Biochemist: The target is the polysaccharide biosynthesis domain-containing protein from Teladorsagia circumcincta.

Target sequence: MNLLMCCDTRVLRLNKLQDVIHASFRNTFPDLDVHKVTEVELKHGGMKEKWHDFCESFKEVVEDYSLGTLMRIEACKGYSEENTVVVPKIIYLAVEIARNVEGINEKLKAEYSEDHRKNGAQL

Starting minibinder sequence: SSEDAIEEFAKWFTRQYRAFADWFGDDEDPEEELEESLRYFKKKFRKLAKKGEARSISDVIEYVPRQQQ

A model of the two together, with the target as the first chain:
């Protein structure tokens, strides 16, 4: 597989936006568990109002910020009727960015603890 | 049929979208965003259905792009 690294202005803008979204997300929701995001995390206990304010802060920043998007409830499962909700695009982005960034950190910790690869392949 | 599966997806999507529509203020039109979202997904899934790959709502949902930026 050949991955071509390209200094595209669109790519650079997306990277900066991802950092802004992630920082804003964790400033707003410092303790929200992104591995399982249910109706409770979206709408209960004052969460609906916090999400509303969060979404509106990106109204002029994220193109189509409110467009309905399919998001997985549990990060470790695939798309299925039982594991999918519809959320505004900005919520999908915030959760998926956090899953990716924070999931990388968890994977590195697991690999450090289990430093032997099962298949024995090295490169 | 494939068209039946797409219509069941649209009904499911509509119910799901409307469950969060009150998150937006009065100066937003959530029904317009709903219609645009449905148009996008129906167009995408009809292409897959022509190949016989989407026969149930679960099949349609499983064809959703896994990562959207």
């Amino acid at each position: 597989m050949n991955l071509l690294m390209c200094c595209d202005t669109r790519v650079l803008r997306l990277n900066k936006l991802q950092d802004v979204i992630h920082a804003s997300f964790r400033n707003t929701f410092p303790d929200l568990d992104v591995h399982k995001v249910t109706e409770v995390e979206l709408k209960h206990g004052g969460m609906k109002e916090k999400w509303h304010d969060f979404c509106e802060s990106f109204k002029e920043v994220v193109e189509d910020y409110s467009l309905g998007t399919l998001m997985r409830i549990e990060a470790c499962k695939g798309y299925s009727e039982e594991n999918t909700v519809v959320v505004p695009k900005i919520i999908y982005l915030a959760v998926e960015i956090a899953r990716n960034v924070e999931g990388i950190n968890e994977k590195l910790k697991a690999e450090y603890s289990e430093d032997h690869r099962k298949n024995g392949a090295q490169l | 049929s494939s068209e039946d599966a797409i219509e069941e997806f649209a009904k499911w999507f509509t119910r799901q979208y409307r469950a969060f529509a009150d998150w937006f203020g009065d100066d937003e039109d959530p029904e317009e965003e709903l219609e645009e979202s449905l148009r996008y997904f129906k167009k995408k899934f009809r292409k897959l259905a022509k190949k016989g790959e989407a026969r149930s709502i679960s099949d349609v949902i499983e064809y959703v792009p896994r990562q959207q930026q």

Structural biologist: All structures and binding effects here are computed predictions, not laboratory measurements.

Biochemist: Judge the binder carrying p.Tyr17Phe and p.Ile57Leu: does predicted binding drop?

Structural biologist: Yes, it drops. In the binder's first helix, Phe17 lacks tyrosine's hydroxyl and settles against target Gly68. In the third, Leu57 meets target Glu81 just as isoleucine does. These contacts don't explain the decline. The starting design stays.

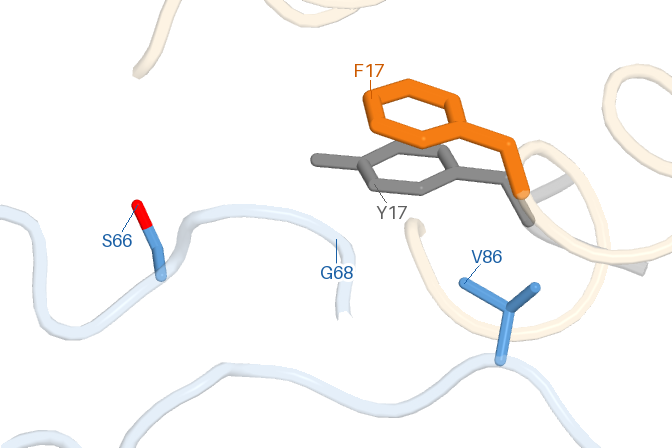
The p.Tyr17Phe swap, old side chain gray and new orange, with target Ser66, Gly68 and Val86 in blue. Dashes in these pictures mark polar contacts in a single prediction; the description keeps to bonds found in a majority of the models.

Biochemist: Would p.Trp12Asn, p.Tyr17Met, p.Glu28Ser and p.Ile61His be expected to disrupt binding?

Structural biologist: Yes, predicted binding is severely disrupted. In the starting binder, Trp12 covers target Leu70, Glu81 and Thr84, while Ile61 lies along target Tyr79 to Glu81. More polar replacements may undo that packing, but the variant cannot be placed reliably, so its contacts are unknown.

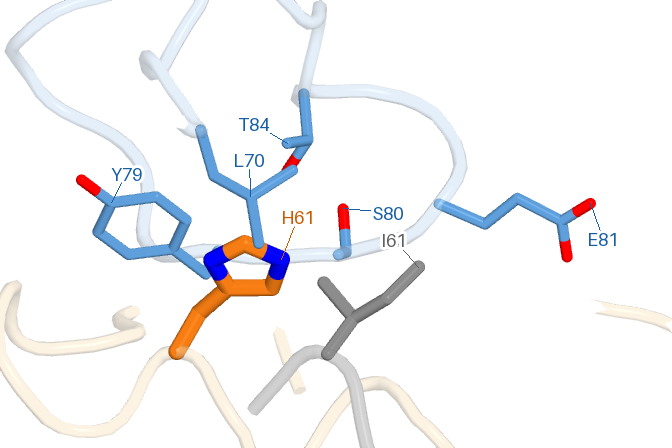
The p.Ile61His swap, overlaid on the earlier pose, near target Tyr79, Ser80 and Glu81.

Biochemist: Do p.Phe13Met, p.Gly25Met, p.Glu28Lys and p.Glu36Asp make a better predicted binder?

Structural biologist: No, a far worse one in the model, with no dependable binding position. Of the replaced residues, only Phe13 steadily touches the target, at Leu70. Losing its ring could matter, as could changing the binder's loop at positions 25 and 28.

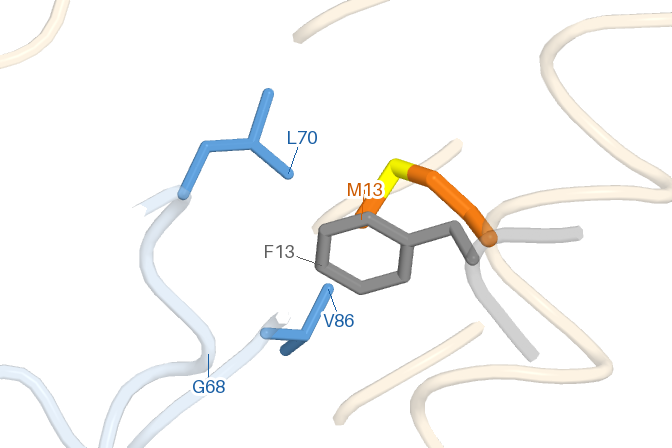
The p.Phe13Met swap beside target Gly68, Leu70 and Val86.

Biochemist: Do p.Phe20Thr and p.Gly25Ile improve modelled recognition of the target?

Structural biologist: No, predicted recognition worsens. Binder Phe20 spans target Val86, Val87 and Pro88, whereas the small, polar threonine hydrogen-bonds to the Val86 backbone. Binder Ile25 reaches target His52, and the pose moves. The new contacts may not repay the lost hydrophobic cover.

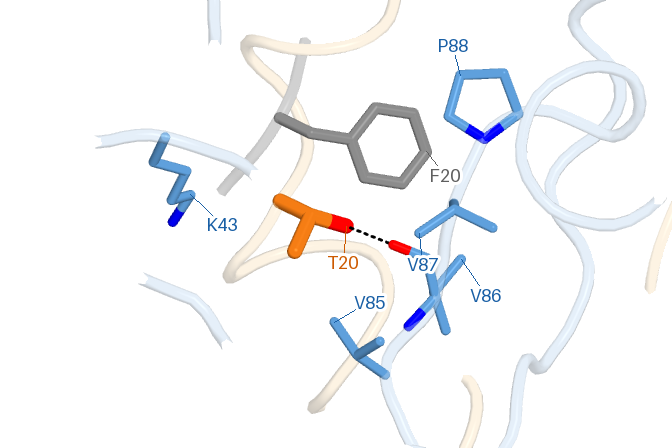
The p.Phe20Thr swap with target Val86, Val87 and Pro88.

Biochemist: Are p.Phe20Ile, p.Phe41His, p.Ser58Asp and p.Pro65Gly likely to make the binder stickier?

Structural biologist: Yes, it is predicted to be much stickier, and this becomes the best design so far. Binder Ile20 keeps the hydrophobic contact with target Val86 to Pro88. In the second helix, His41 trades phenylalanine's contact with target Leu70 for a hydrogen bond to the target's Gly68 backbone.

Binder position 58, previously unengaged, now meets target Ser80 and bonds to the Glu81 backbone, despite the neighbouring negative charges. Binder Gly65 only grazes the surface. Elsewhere, binder Gln16 and Glu33 gain hydrogen bonds, and Tyr40 meets target Leu67. Satisfying exposed backbone groups plausibly helps, though no single swap can take the credit.

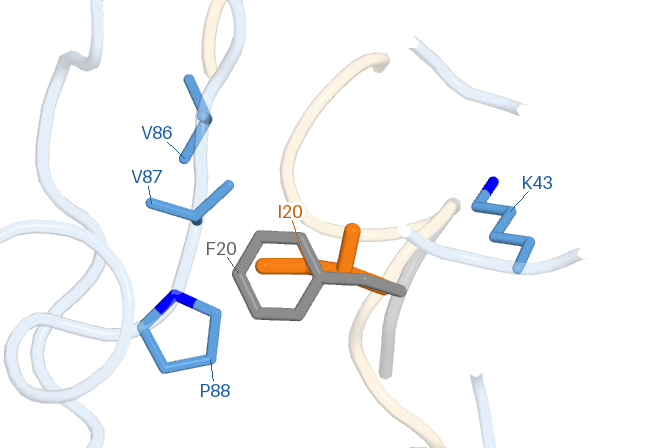
The p.Phe20Ile swap with target Lys43, Val86, Val87 and Pro88.

Biochemist: Judge p.Phe24Leu with p.Asp27Gln on that new background: does computed binding drop?

Structural biologist: No, it holds steady in the prediction. Binder Leu24 retains the ring's contacts with target Cys55 and Pro88 and adds Ser66. The loop swap removes a salt bridge to target Lys59, suggesting that pairing is dispensable or compensated here. Neither swap is kept.

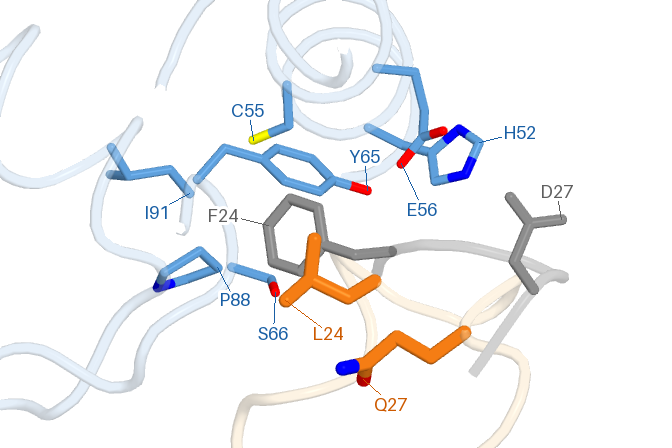
The p.Phe24Leu and p.Asp27Gln swaps near target Cys55, Ser66 and Pro88.

Biochemist: Would p.Phe13Trp, p.Phe24Leu, p.Gly25Pro and p.Gly65Met disrupt modelled binding?

Structural biologist: Yes, predicted binding suffers badly. Binder Trp13 keeps phenylalanine's partners, Leu24 touches target Pro88 and Ile91, and Pro25 and Met65 both gain contact. However, binder Gln16 loses its bond to target Val86, Ile20 leaves target Pro88, and Asp22 loses a salt bridge to target Lys48. Added bulk or a stiffer loop may unsettle the first helix.

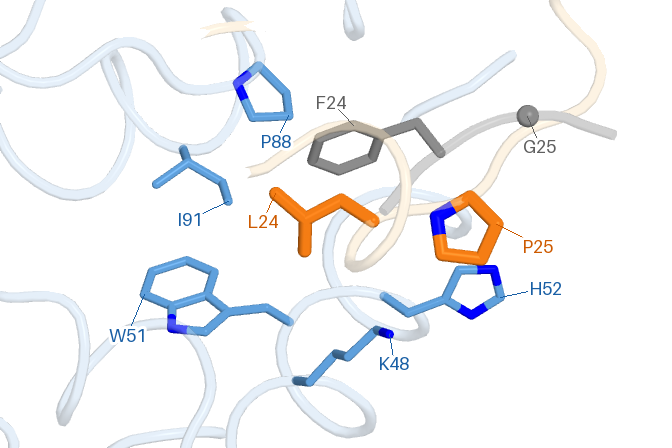
The p.Phe24Leu and p.Gly25Pro swaps near target His52, Pro88 and Ile91, with the old binder overlaid on the new pose.

Biochemist: Do p.Phe9Met, p.Phe13Ile, p.Phe24Leu and p.Tyr40Asn make a better binder in the model?

Structural biologist: No, a much worse one is predicted. Binder positions 9 and 13 both release target Leu70, and position 40 releases target Leu67. The binder repositions, with Leu24 still against target Pro88. Since an earlier design tolerates that leucine, the other lost rings are likelier causes.

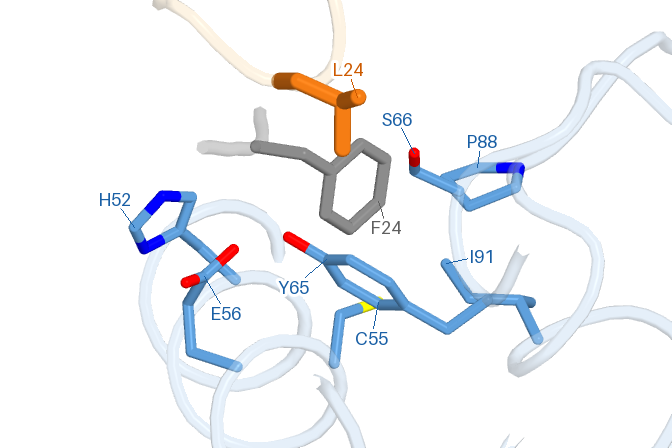
The p.Phe24Leu swap with target Cys55, Ser66 and Pro88.

Biochemist: Do p.Tyr17Ile, p.Glu33Arg, p.Ser37Asn and p.Ile61Leu confer better predicted recognition?

Structural biologist: No, computed recognition worsens. Binder Arg33 and Asn37 still offer hydrogen bonds to target Ser66 and Gly68, respectively. But binder Ile17 only brushes the Gly68 that tyrosine rests against, Leu61 exchanges target Thr84 for Leu70, and binder Phe9 loses that same Leu70. Poorer shape matching may be responsible.

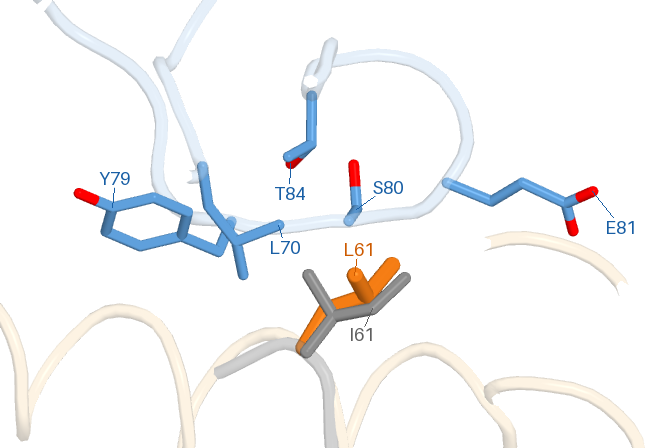
The p.Ile61Leu swap among target Leu70, Tyr79, Glu81 and Thr84.

Biochemist: Are p.Phe13Arg, p.Tyr17Trp, p.Trp23Phe and p.Glu33Leu likely to make it stickier?

Structural biologist: No, it is expected to be less sticky. Binder Arg13 gives up hydrophobic packing for a bond to the target's Gly68 backbone, while binder Ser37 and His41 lose theirs. Binder Trp17 stays against Gly68, Phe23 loses target Leu42 and Pro88 but finds Trp51, and Leu33 drops the bond to target Ser66. Together, the swaps seem to loosen the second helix's hold.

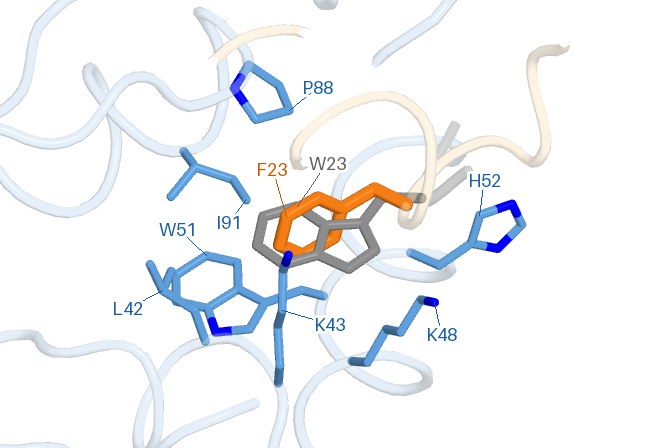
The p.Trp23Phe swap among target Lys43, Lys48, Trp51 and Ile91.

Biochemist: Judge the variant with p.Phe9Met, p.Phe24Glu, p.Glu33Asp and p.Asp58Leu: does predicted binding drop?

Structural biologist: Yes, it drops steeply, and no trustworthy arrangement emerges. Binder Glu24 would bring charge to a nonpolar contact with target Cys55 and Pro88, and Leu58's side chain cannot hydrogen-bond to target Glu81. Both explanations are inferences from the old contacts.

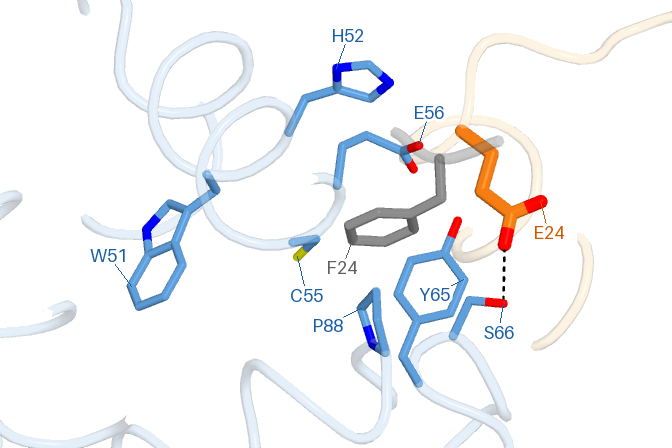
The p.Phe24Glu swap near target Cys55, Glu56 and Pro88.

Biochemist: Would p.Gln16Ala and p.Trp23Asp be expected to disrupt binding?

Structural biologist: No, they enhance predicted binding, giving a new best design so far. Binder Trp23 lies among target Leu42, Lys43, Lys48, Pro88 and Ile91. Aspartate keeps the Lys48 contact and forms a salt bridge with Lys43. Binder Ala16 still touches target Val86, without glutamine's hydrogen bond.

The neighbours also rearrange: binder Ile20 moves to target Glu39, Leu42 and Val85, and binder Phe24 occupies much of tryptophan's former site. Charge pairing and repacking may both contribute, but neither swap is tested alone.

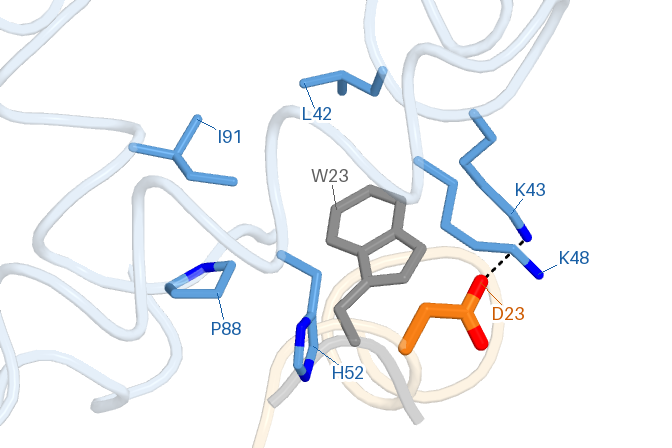
The p.Trp23Asp swap with target Leu42, Lys43, Lys48 and Ile91.

Biochemist: Starting from there, do p.Ala16Lys and p.Ala19Lys make a better predicted binder?

Structural biologist: No, it's about the same in the model. Binder Lys16 maintains contact with target Val86, and Lys19 adds a salt bridge to target Glu39, while Asp58 loses target Ser80. An exposed salt bridge often gains little, because water already stabilizes both charges. The alanines stay.

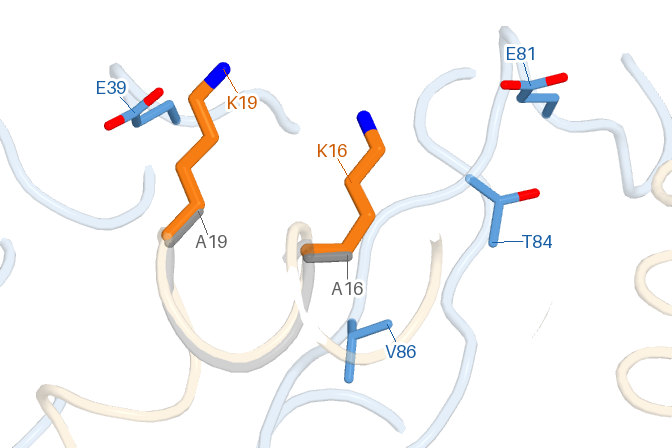
The p.Ala19Lys and p.Ala16Lys swaps near target Glu39 and Val86.

Biochemist: Do p.Ile20Thr, p.Phe24Leu, p.Tyr63Ala and p.Gln69Asn improve computed recognition?

Structural biologist: No, predicted recognition worsens greatly, and the binder sits differently. Its Thr20 bonds to the target's Val86 backbone but loses Glu39, Leu42 and Lys43. Its Leu24 leaves the site around target Trp51, His52 and Ile91. Binder positions 63 and 69 make little or no contact either way. The Phe24 ring may matter more once Trp23 is gone, though the accompanying swaps cloud that reading.

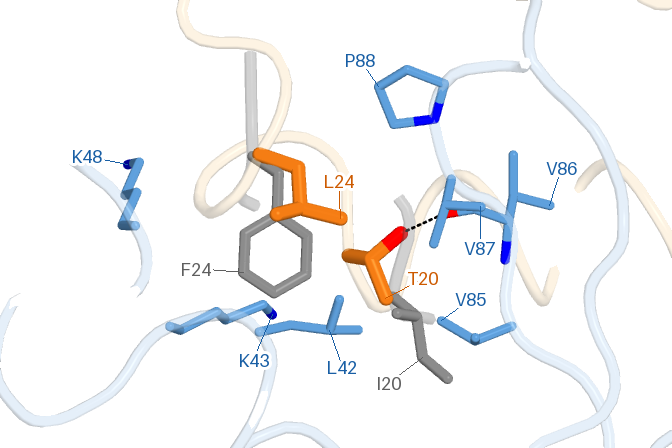
The p.Phe24Leu and p.Ile20Thr swaps near target Leu42, Lys43 and Val86, with the old binder overlaid on the new pose.

Biochemist: Are p.Asp26Trp, p.Val64Phe, p.Gly65Leu and p.Gln69Val likely to make the binder stickier?

Structural biologist: No, it is predicted to be far less sticky. Binder Trp26 exchanges a salt bridge with target Lys59 for contact with Ser66 and Pro88. Binder Phe64 loses valine's contact with target Leu70, although Leu65 reaches it and Val69 finds target Tyr92. The pose changes, suggesting the added hydrophobic bulk fits poorly in the earlier arrangement.

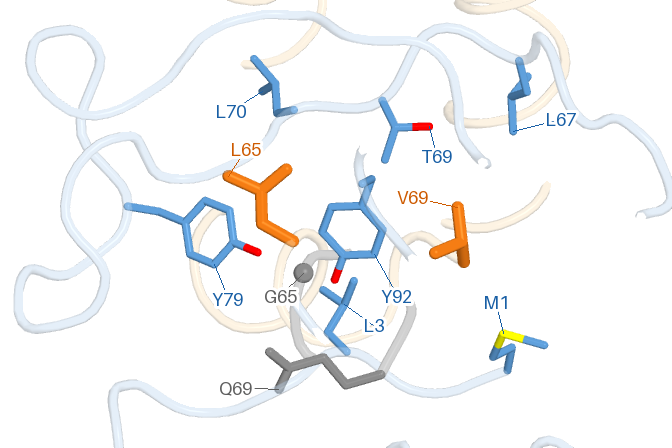
The p.Gln69Val and p.Gly65Leu swaps near target Leu70, Tyr79 and Tyr92, with the old binder overlaid on the new pose.

Biochemist: Judge p.Ala16Gln, p.Ile20Leu, p.Asp23Ser and p.Gly25Ile together: does modelled binding drop?

Structural biologist: No, predicted binding holds steady. Binder Ser23 lacks the salt bridge to target Lys43, and Leu20 retains only target Leu42. In return, binder Gln16 regains its bond to the target's Val86 backbone, and Ile25 nestles against target Cys55, Tyr65, Ser66 and Pro88. Gains and losses may cancel. These swaps aren't carried forward.

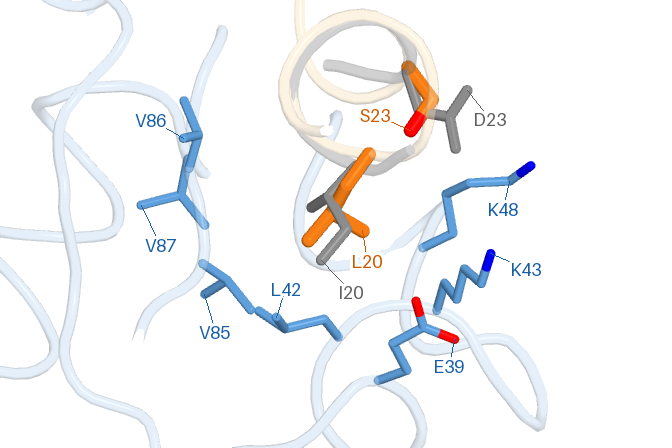
The p.Ile20Leu and p.Asp23Ser swaps with target Leu42, Lys43 and Lys48.

Biochemist: Would p.Phe9Leu, p.Tyr17Phe, p.Ala21Ile and p.Arg66Tyr disrupt predicted binding?

Structural biologist: Yes, computed binding is heavily disrupted. Binder Phe17 keeps tyrosine's partners and Tyr66 leans on target Tyr79, but Leu9 loses target Leu70. Binder Ile21 loses alanine's contacts with target Val86 and Val87, and the adjacent Ile20 parts from target Glu39, Leu42 and Val85. Perhaps position 21 has room only for a small side chain.

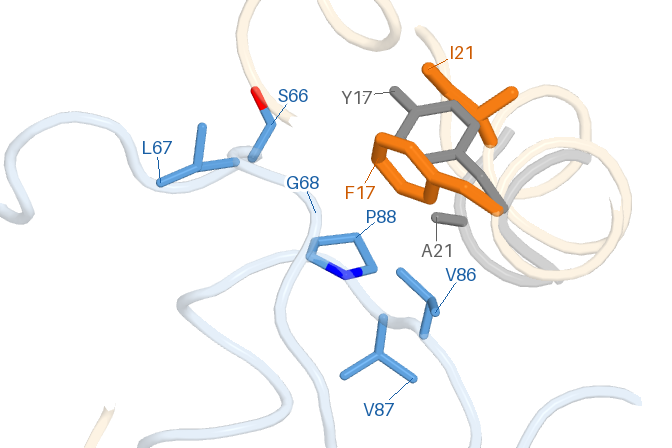
The p.Tyr17Phe and p.Ala21Ile swaps beside target Gly68, Val86 and Val87.

Biochemist: Which design is best overall?

Structural biologist: The one combining p.Phe20Ile, p.Phe41His, p.Ser58Asp and p.Pro65Gly with p.Gln16Ala and p.Trp23Asp. Its predicted binding is far better than the starting design's, and its interface is modelled with confidence.

Its sequence: SSEDAIEEFAKWFTRAYRAIADDFGDDEDPEEELEESLRYHKKKFRKLAKKGEARSIDDVIEYVGRQQQ

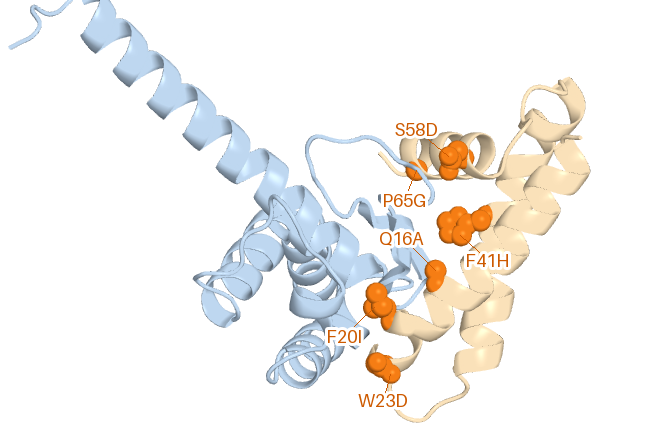
The final complex, target pale blue and binder pale orange, with side chains that differ from the start as orange spheres.

Biochemist: So what does this target want from a binder?

Structural biologist: The predictions favor an aromatic face on the first helix, with binder Phe9, Trp12, Phe13 and Tyr17 covering the target's strands around Gly68, Leu70 and Val86. Further along, they favor a hydrophobic residue at binder position 20, a small one at 21, and Phe24 against target Trp51, Pro88 and Ile91. Binder Asp23 suits the nearby target lysines, though serine is tolerated alongside other swaps. Position 16 appears permissive.

Around that core, they favor polar side chains that reach the target's backbone: binder Ser37 and His41 to target Gly68, and binder Asp58 to target Glu81. On the third helix, aliphatic Ile61 and Val64 complete the packing near target Tyr79 and Leu70.

They disfavor designs that strip the aromatic face, put threonine at 20 or charge at 24, or add bulk at 21, 64 or 65. Those swaps all come in combinations, so each warning is tentative. Across the designs, extra contacts often fail to improve predicted binding when established ones are lost.